The target was a Roadblock/LAMTOR2 domain-containing protein from Chlorobiales, shown here as the chain that was modelled: MRNFSEVISLFRGLPSVEGVLLIDSDGLTLVSSFSDKDAHIALSPTFHLLLDGMFKTLETIGESANQVCIVQDARVIFAIPVYDLILVVYSQKQYLAELQAKLHDTAAILQAIAKPNFQTT
The starting binder was a nanobody, and both chains are numbered sequentially from their first residue: QVQLQESGGGLVQPGGSLRLSCAASGSSVSRYPIGWYRQAPGKQRELVAAIYVWGSTEYADSVKGRFTISRDNAKNTVYLQMNSLKPEDTAVYYCTALSRARNVEYWGQGTQVTVSS

Computed backbone of the complex, before any changes:
């Protein structure tokens, strides 16, 4: 995968996945699976600030997390930090084990894209 | 615009320790992957250590167990603690704020570390 826009295609074949976002450390959306008419479903800047604050608060107390899971009545929202990005996935509550495996694999691919290049000056 | 200023370099004997500091202005160190690179004369620049936005770290194999990167967000500063220094650690050390996702690259001016008897 050579660009961030391909991240959405990695979740094809998982019918429980309802949406995929990739956002940067400033809360700007890099990639969204949502159409323009569904854009209101996407995370707000306030929600991004919540996630960012939680991860950084954990750092200040010597703790860490490799993902956040938000359980709602009908869906689950996963947020996974990768370097200076957050991968966010909206899912139905079915097939969560398969989703967790996909999240792990997708985070590894995103690390390869986002990691600084030592040979660039 | 992010500006980075390194300090803490110098001359040290083998087996000694130094702590490098990278003070940032213009933005928070917590918004960027922050790396320490080094370059010895006639060699390519190499990553030594990095700390990422949400706290994960990376080290070159040659420094694992000897060097520790850390971050103090209140002082807007990243540190490189260098222990058990060897002559092959002699280099100019650069602090960088680098994001491939945002296509940005900021470098400090560098600080000289010399490990010699």
């Amino acid at each position: 995968m050579r660009n961030f826009s391909e991240v959405i295609s990695l979740f094809r074949g998982l019918p429980s996945v309802e949406g995929v976002l990739l956002i940067d450390s400033d809360g700007l959306t890099l990639v969204s699976s949502f159409s323009d008419k569904d854009a209101h479903i996407a995370l707000s800047p306030t929600f991004h600030l919540l996630l960012d604050g939680m991860f950084k608060t954990l750092e200040t107390i010597g703790e860490s997390a490799n993902q956040v899971c938000i359980v709602q009545d009908a869906r689950v929202i996963f947020a996974i930090p990768v370097y200076d990005l957050i991968l966010v996935v909206y899912s139905q509550k079915q097939y969560l084990a398969e989703l967790q495996a996909k999240l792990h694999d997708t985070a590894a691919i995103l690390q390869a894209i986002a990691k600084p290049n030592f040979q660039t000056t | 615009q992010v500006q980075l200023q390194e300090s803490g370099g110098g001359l040290v004997q083998p087996g000694g320790s130094l702590r490098l500091s990278c003070a940032a202005s213009g933005s928070s160190v917590s918004r960027y992957p922050i790396g320490w690179y080094r370059q010895a004369p006639g060699k390519q620049r190499e990553l030594v250590a990095a700390i990422y936005v949400w706290g994960s770290t990376e080290y070159a194999d040659s420094v694992k167990g000897r060097f520790t990167i850390s971050r103090d967000n209140a002082k807007n500063t990243v540190y490189l603690q260098m222990n058990s220094l060897k002559p092959e650690d002699t280099a100019v050390y650069y602090c960088t704020a680098l994001s491939r996702a945002r296509n940005v690259e900021y470098w400090g001016q560098g600080t000289q570390v010399t490990v010699s008897s």
Every structure and every outcome described below was computed, and no binding was measured.

The first variant combined E58T and L98I. In the template, E58 in CDR2 formed a salt bridge with the target's K115, while L98 in CDR3 packed against P116. The pair was predicted to destabilize the complex, and the template was kept. T58 had no steady partner on the target, whereas I98 moved its contact to N117 and F118. The loss of a negative charge opposite K115 probably mattered, although the two replacements were not separated.

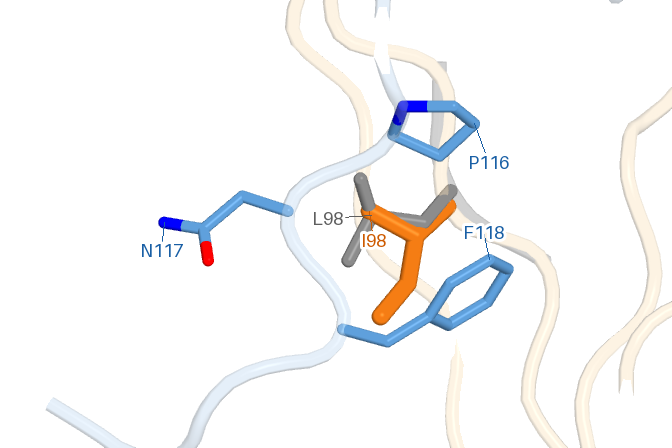
Close-up of L98I, with the old side chain in gray, the new one in orange and the target's P116, N117 and F118 in blue. Dashes in these pictures mark polar contacts in a single prediction; the description keeps to bonds found in a majority of the models.

The next variant carried Y52M and S99A. Y52, in CDR2, lay against the target's Y83 and P116, and S99, in CDR3, hydrogen-bonded to D84. Computed binding went down by a large margin, so neither replacement was carried forward. M52 kept both of its neighbors and added F118, but A99 touched nothing steadily. R100 gained a salt bridge with D84 while W54 lost its contact with S25. A likely factor was the loss of polar and aromatic character at the two positions, with their shares unresolved.

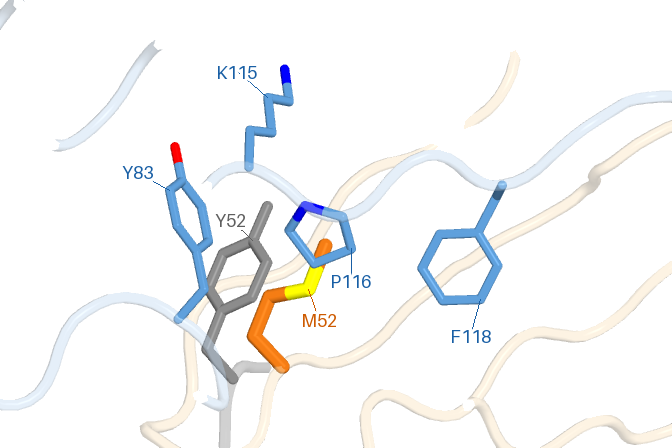
Close-up of Y52M, with the target's Y83, K115, P116 and F118.

R31W and Y52L were then tried together. R31, in CDR1, formed a salt bridge with the target's D26 and a hydrogen bond from its backbone to S25; Y52 packed on Y83 and P116. This variant scored below the template, which remained in place. The pose shifted. W31 gathered many new contacts, among them D52, F55 and I86, but L52 was left with only slight contact to P116 and F118. An uncharged ring could not replace the charge pairing with D26, which may explain part of the loss.

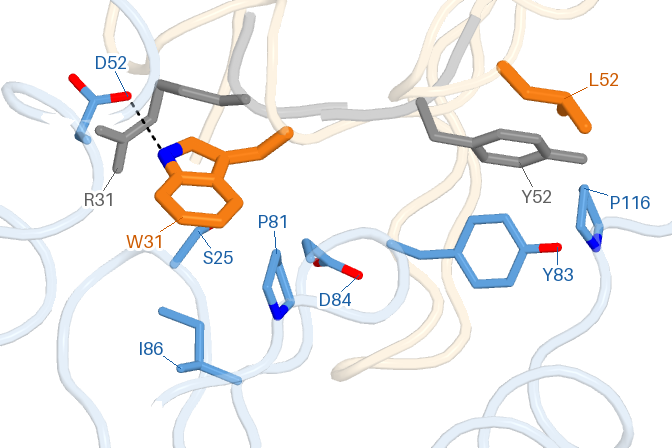
Close-up of R31W and Y52L, with the target's S25, D52, P81, Y83, D84, I86 and P116.

S99M was tested alone, exchanging the small polar residue that hydrogen-bonded to the target's D84 for a longer, nonpolar one. The replacement was predicted to be harmful and was dropped. M99 found no steady contact, and although R100 now paired with D84, it no longer packed on A114 or K115. A nonpolar side chain without a nonpolar partner probably had little to offer here.

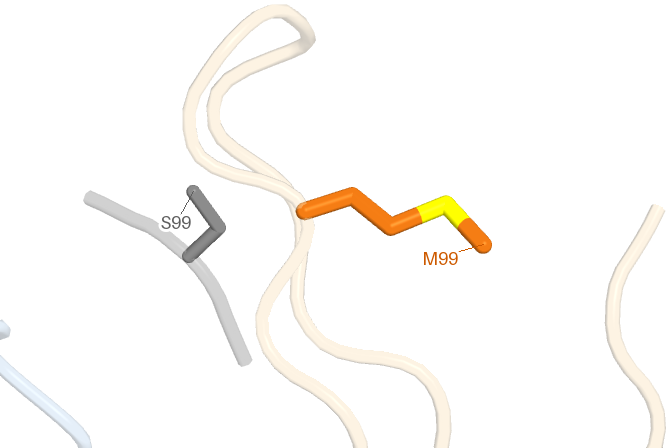
Close-up of S99M, with the old binder laid onto the new pose and no target residue near enough to be drawn.

The following variant joined R31M to A101L. R31 held its salt bridge with the target's D26, and A101, in CDR3, packed on F4 and L85. It ranked far lower than the template and was rejected. The model did not settle on a reliable placement for this complex, so there were no contacts from which to draw a reason.

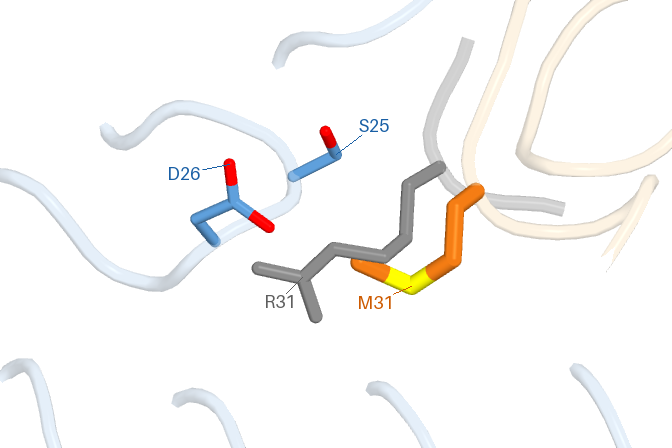
Close-up of R31M, with the target's S25 and D26.

A101L appeared again, this time with V53I. V53, in CDR2, packed on the target's S25 and D84 and shared a backbone-to-backbone hydrogen bond with Y83. The combination was predicted to be strongly harmful, and the template stood. I53 retained only D84, and L101 had no steady contact at all. S99 also lost its hydrogen bond to D84. The larger side chain at 101 may not have fitted where alanine had lain, though V53I could have contributed.

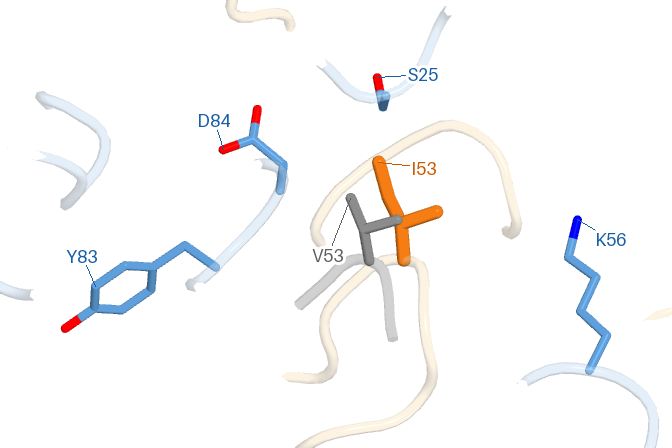
Close-up of V53I, with the target's S25, K56, Y83 and D84.

V53I was next paired with E105F. E105, in CDR3, had no steady contact with the target in this template, while V53 made the contacts already described. Computed binding fell sharply, and both replacements were discarded. Again the predicted pose was too uncertain to interpret, and the cause was left open.

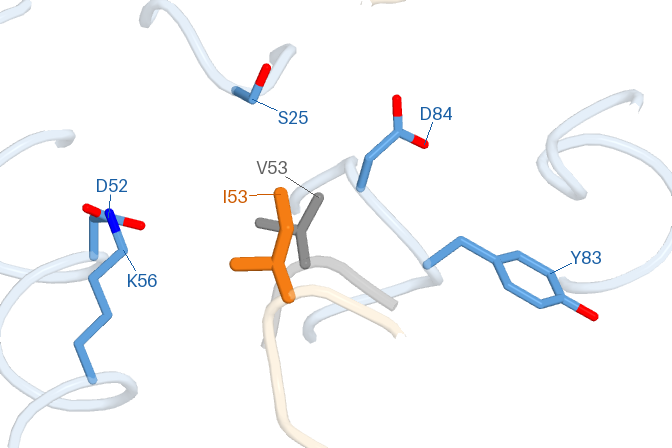
Close-up of V53I in the variant that also carried E105F, with the target's S25, D52, K56, Y83 and D84.

L98Y was made as a single replacement at the CDR3 position where leucine packed on the target's P116. It was predicted to stabilize the complex and became the new template. Y98 kept P116 and reached N117 and F118 as well. Nearby, R100 gained a salt bridge with D84, while S99 gave up its hydrogen bond to the same residue. The larger aromatic side chain probably covered more of this mostly nonpolar patch.

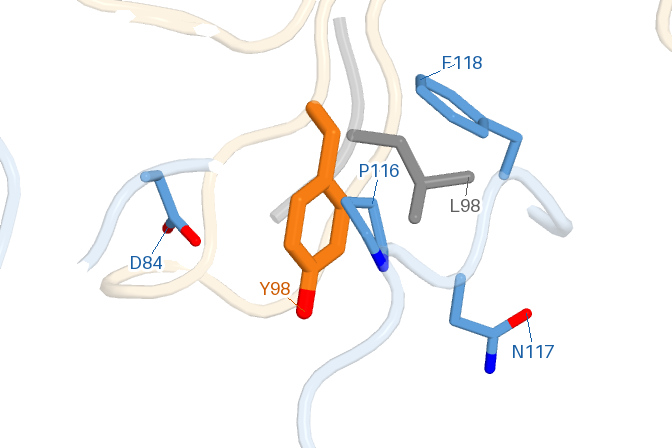
Close-up of L98Y, with the target's D84, P116, N117 and F118.

P33S and W54Y were introduced together on that template. P33, in CDR1, packed on the target's D84 and P116, and W54, in CDR2, lay among S25, D52, F55, P81 and I86. The variant ranked higher, and both replacements were carried forward. S33 now touched F118. Y54 hydrogen-bonded to D52, packed on D84 and L85 in addition to most of the old neighbors, and shared a backbone-to-backbone hydrogen bond with Y83. Tyrosine, both aromatic and polar, seemed suited to such mixed surroundings, but the contribution of P33S was not isolated.

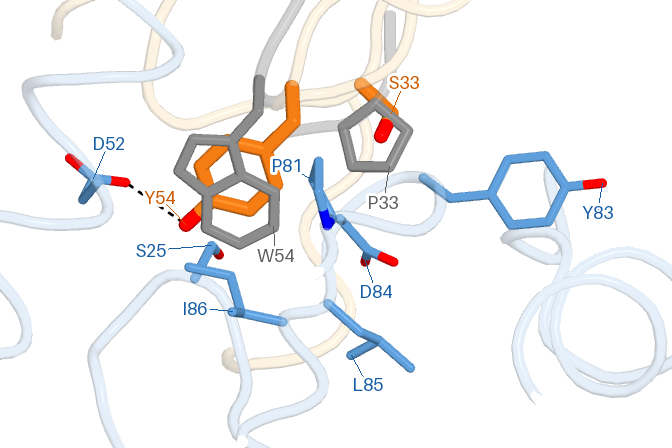
Close-up of W54Y and P33S, with the target's S25, D52, P81, Y83, D84, L85 and I86.

Y98L, which restored the original leucine, was combined with E105Q. In the current template Y98 packed on the target's P116 and F118, and E105 packed on F118 and Q119 while its side chain hydrogen-bonded to the backbone of Q119. Computed binding went up, and the pair entered the template. L98 kept F118 alone, and Q105 reproduced every contact of E105. Removing a negative charge that had no positive partner may have helped. Which replacement brought the gain could not be told.

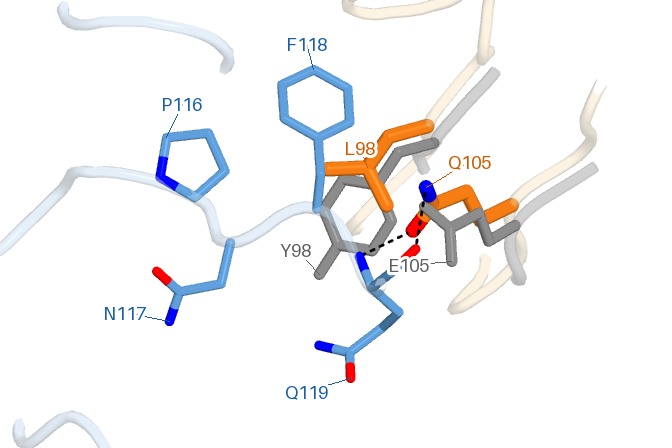
Close-up of E105Q and Y98L, with the target's P116, N117, F118 and Q119.

E58D shortened the acidic side chain that formed a salt bridge with the target's K115. The replacement was predicted to be harmless, scoring about level with the template, which was retained. D58 kept the salt bridge, consistent with charge mattering more than length at this position.

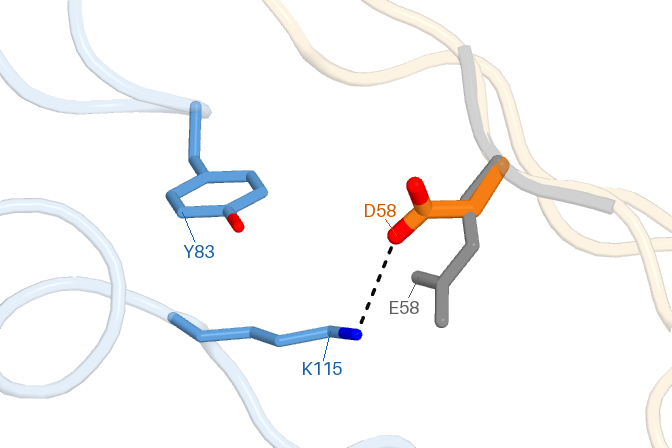
Close-up of E58D, with the target's Y83 and K115.

I34W and Y54D formed the next pair. I34, in CDR1, made only marginal contact with the target's F118, whereas Y54 hydrogen-bonded to D52 and packed on F55, P81, D84, L85 and I86. The complex was predicted to be greatly destabilized, and the template did not change. The pose shifted, W34 still only grazed F118, and D54 had no steady partner. An acidic side chain was probably a poor match for a region containing D52 and D84.

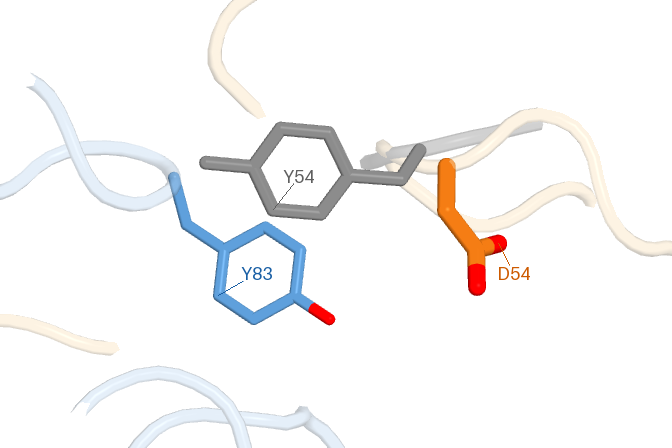
Close-up of Y54D, with the old binder laid onto the new pose and the target's Y83 drawn.

G35W was then joined to Y52I. G35, in CDR1, sat at the margin of the target's F118, and Y52 packed on Y83 and P116. This variant scored far below the template and was not kept. With the pose displaced, W35 packed on Y83 and P116 and I52 on Y83 only, while A50, T96 and L98 all lost F118. The bulk of tryptophan in place of glycine may have forced the shift.

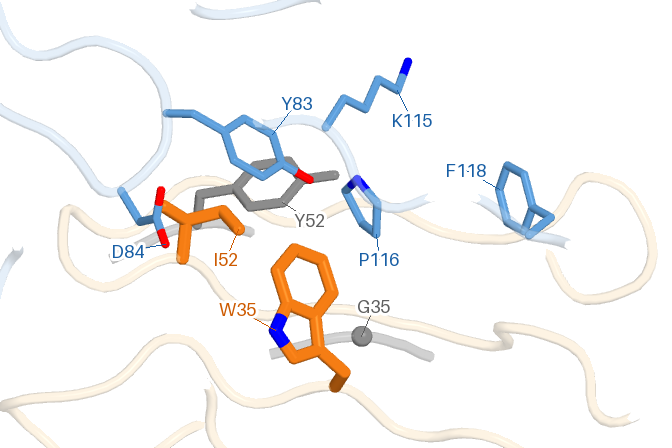
Close-up of Y52I and G35W, with the target's Y83, D84, K115, P116 and F118.

I51A and Y52V were tested next. I51, in CDR2, had slight contact with the target's E59, and Y52 again lay on Y83 and P116. Computed binding dropped heavily, leaving the template as it was. V52 held the same two neighbors, but A51 touched nothing steadily, and the salt bridges from R71 to E59 and from R100 to D84 both disappeared. Losing those charge pairs probably weighed more than any change in packing at 52.

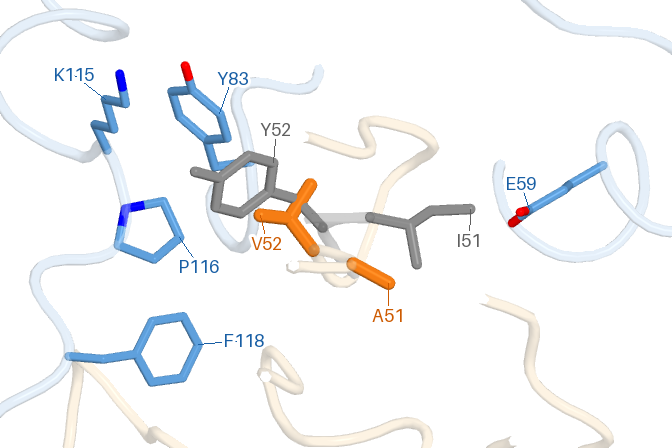
Close-up of Y52V and I51A, with the target's E59, Y83, K115, P116 and F118.

Another variant brought in S33F and R100Y. S33 made marginal contact with the target's D84 and F118; R100, in CDR3, formed a salt bridge with D84, packed on L85 and P116, and hydrogen-bonded through its side chain to the backbone of A114. The pair was predicted to be severely harmful and was abandoned. The pose moved, and F33 had no steady contact. Y100 packed on Y83, D84 and P116, with backbone hydrogen bonds to the target's R2 and D84. Tyrosine could not supply the positive charge that had faced D84, a plausible part of the cost.

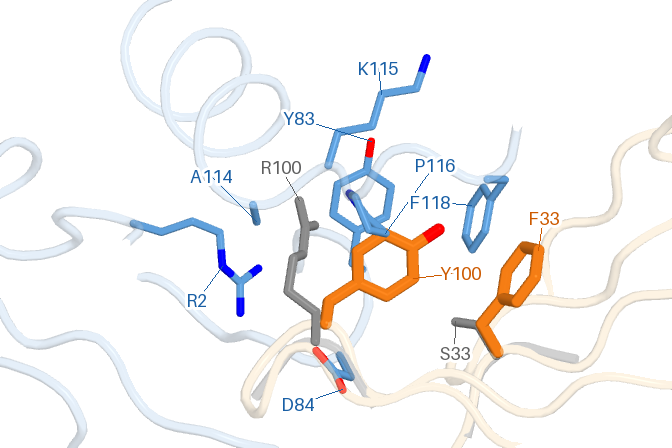
Close-up of R100Y and S33F, with the old binder laid onto the new pose and the target's R2, Y83, D84, A114, K115, P116 and F118.

Y54R and R100L followed, altering the residue that hydrogen-bonded to the target's D52 and the one that formed a salt bridge with D84. The variant ranked far lower, and the template was preserved. R54 did form a salt bridge with D52 and packed on F55, K56 and I86, while L100 packed on Y83, L85 and A114. The pose nevertheless shifted, and E58 lost K115. The new charge pair at 54 evidently did not compensate, perhaps because the one at 100 was gone.

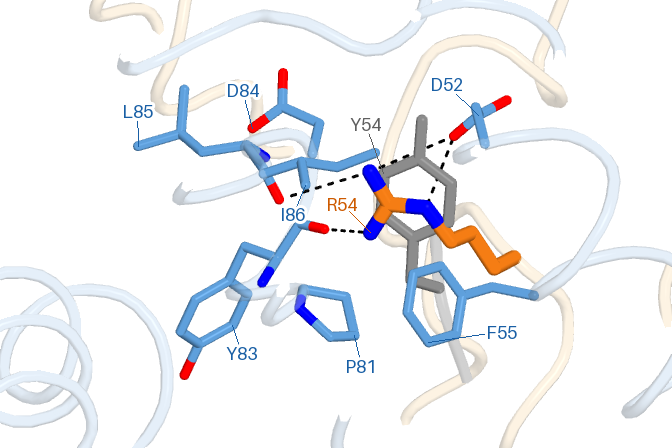
Close-up of Y54R, with the target's D52, F55, P81, Y83, D84, L85 and I86.

S33A and G35F changed two CDR1 residues that had only light contact with the target, S33 with D84 and F118 and G35 with F118. Together they were predicted to weaken binding greatly, and neither was adopted. A33 and F35 both packed on Y83 in a displaced pose, but A50 and T96 lost F118 and A101 lost D26. The large ring at 35 was probably too bulky for a position held by glycine.

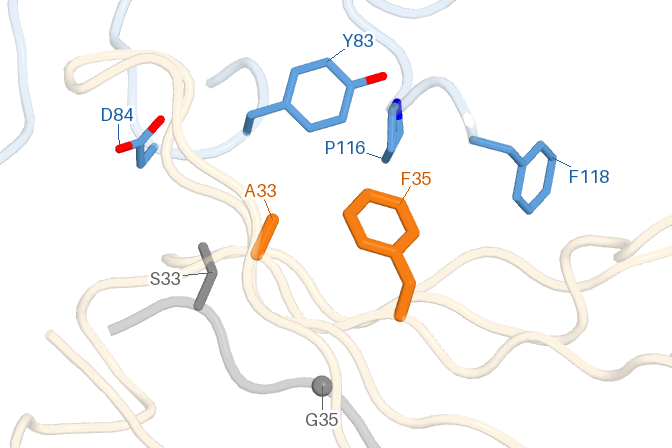
Close-up of S33A and G35F, with the target's Y83, D84, P116 and F118.

I34V and G35S made smaller changes to the same loop, where both original residues barely reached the target's F118. Computed binding stayed essentially level, and the template was retained. V34 behaved like I34, and S35 packed on F118 while A50 ceased to do so. The modest change in size probably explains the tolerance.

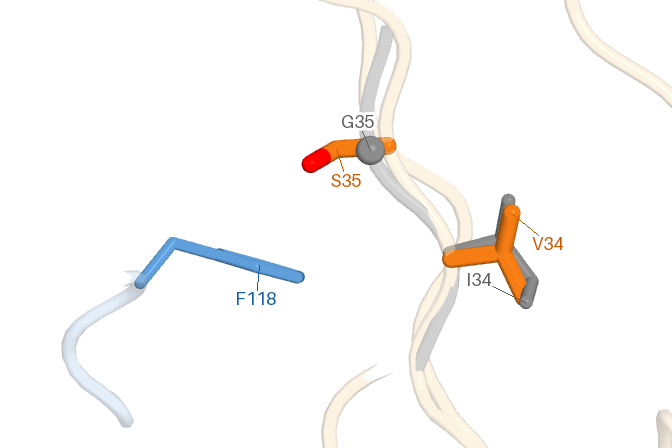
Close-up of G35S and I34V, with the target's F118.

I51V and Y54H made up the last variant. I51 had slight contact with the target's E59, and Y54 held its hydrogen bond to D52 and its broad packing. The pair was predicted to be very harmful and was set aside. V51 made no steady contact, H54 kept only weak ones, and the salt bridge between R71 and E59 was lost. Histidine's smaller ring probably filled the site less well than tyrosine.

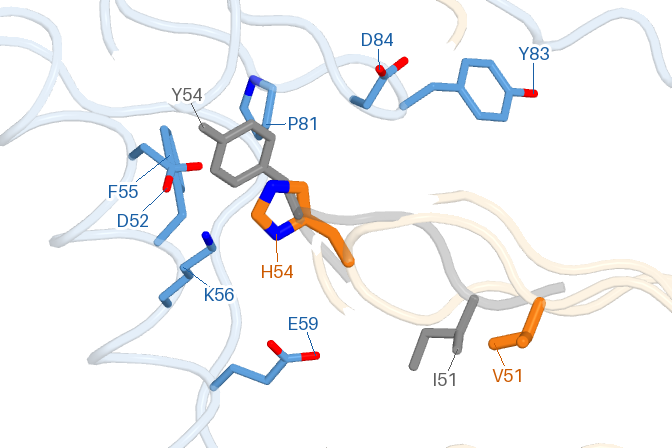
Close-up of Y54H and I51V, with the target's D52, F55, K56, E59, P81, Y83 and D84.

The best design was therefore the template that had gained Y98L and E105Q. It differed from the starting nanobody by P33S, W54Y and E105Q, with L98 restored, and was predicted to rank far above it: QVQLQESGGGLVQPGGSLRLSCAASGSSVSRYSIGWYRQAPGKQRELVAAIYVYGSTEYADSVKGRFTISRDNAKNTVYLQMNSLKPEDTAVYYCTALSRARNVQYWGQGTQVTVSS

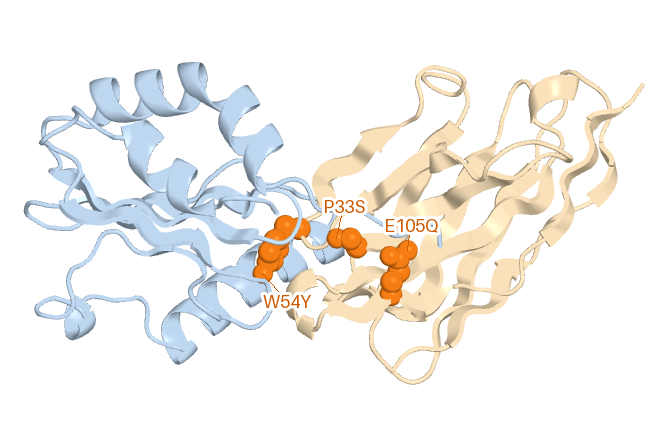
The whole final complex, with the target in pale blue, the binder in pale orange and the side chains that differ from the start as orange spheres.

Taken together, the predictions favored a binder that matched the target's charged residues around a largely nonpolar center. Position 54 carried much of the interface and favored tyrosine, which could pack on F55, P81, L85 and I86 and hydrogen-bond to D52; aspartate, arginine and histidine all appeared in much weaker variants, though always with a second replacement. Position 100 favored arginine opposite D84, but that salt bridge also occurred in losing variants and was not sufficient alone. Position 58 favored an acidic residue facing K115, with glutamate and aspartate about equal. R71 opposite E59 and R102 opposite D26 completed the charge pairing in the final model, although neither was itself tested.

Around P116 and F118, position 52 favored tyrosine over four aliphatic replacements, each tried in combination. Position 98 accepted leucine or tyrosine, depending on the rest of the design, and position 105 favored glutamine beside F118 and Q119, with its separate effect unproven. Large side chains were best avoided at 35, where serine was tolerated, and probably at 101, where leucine twice accompanied a heavy loss. Methionine at 99 was unfavorable by itself, yet the serine's hydrogen bond to D84 was dispensable, since better designs lacked it. More contacts did not guarantee a better prediction; those that kept the charge pairs and the packing on F118 together were the safer guide.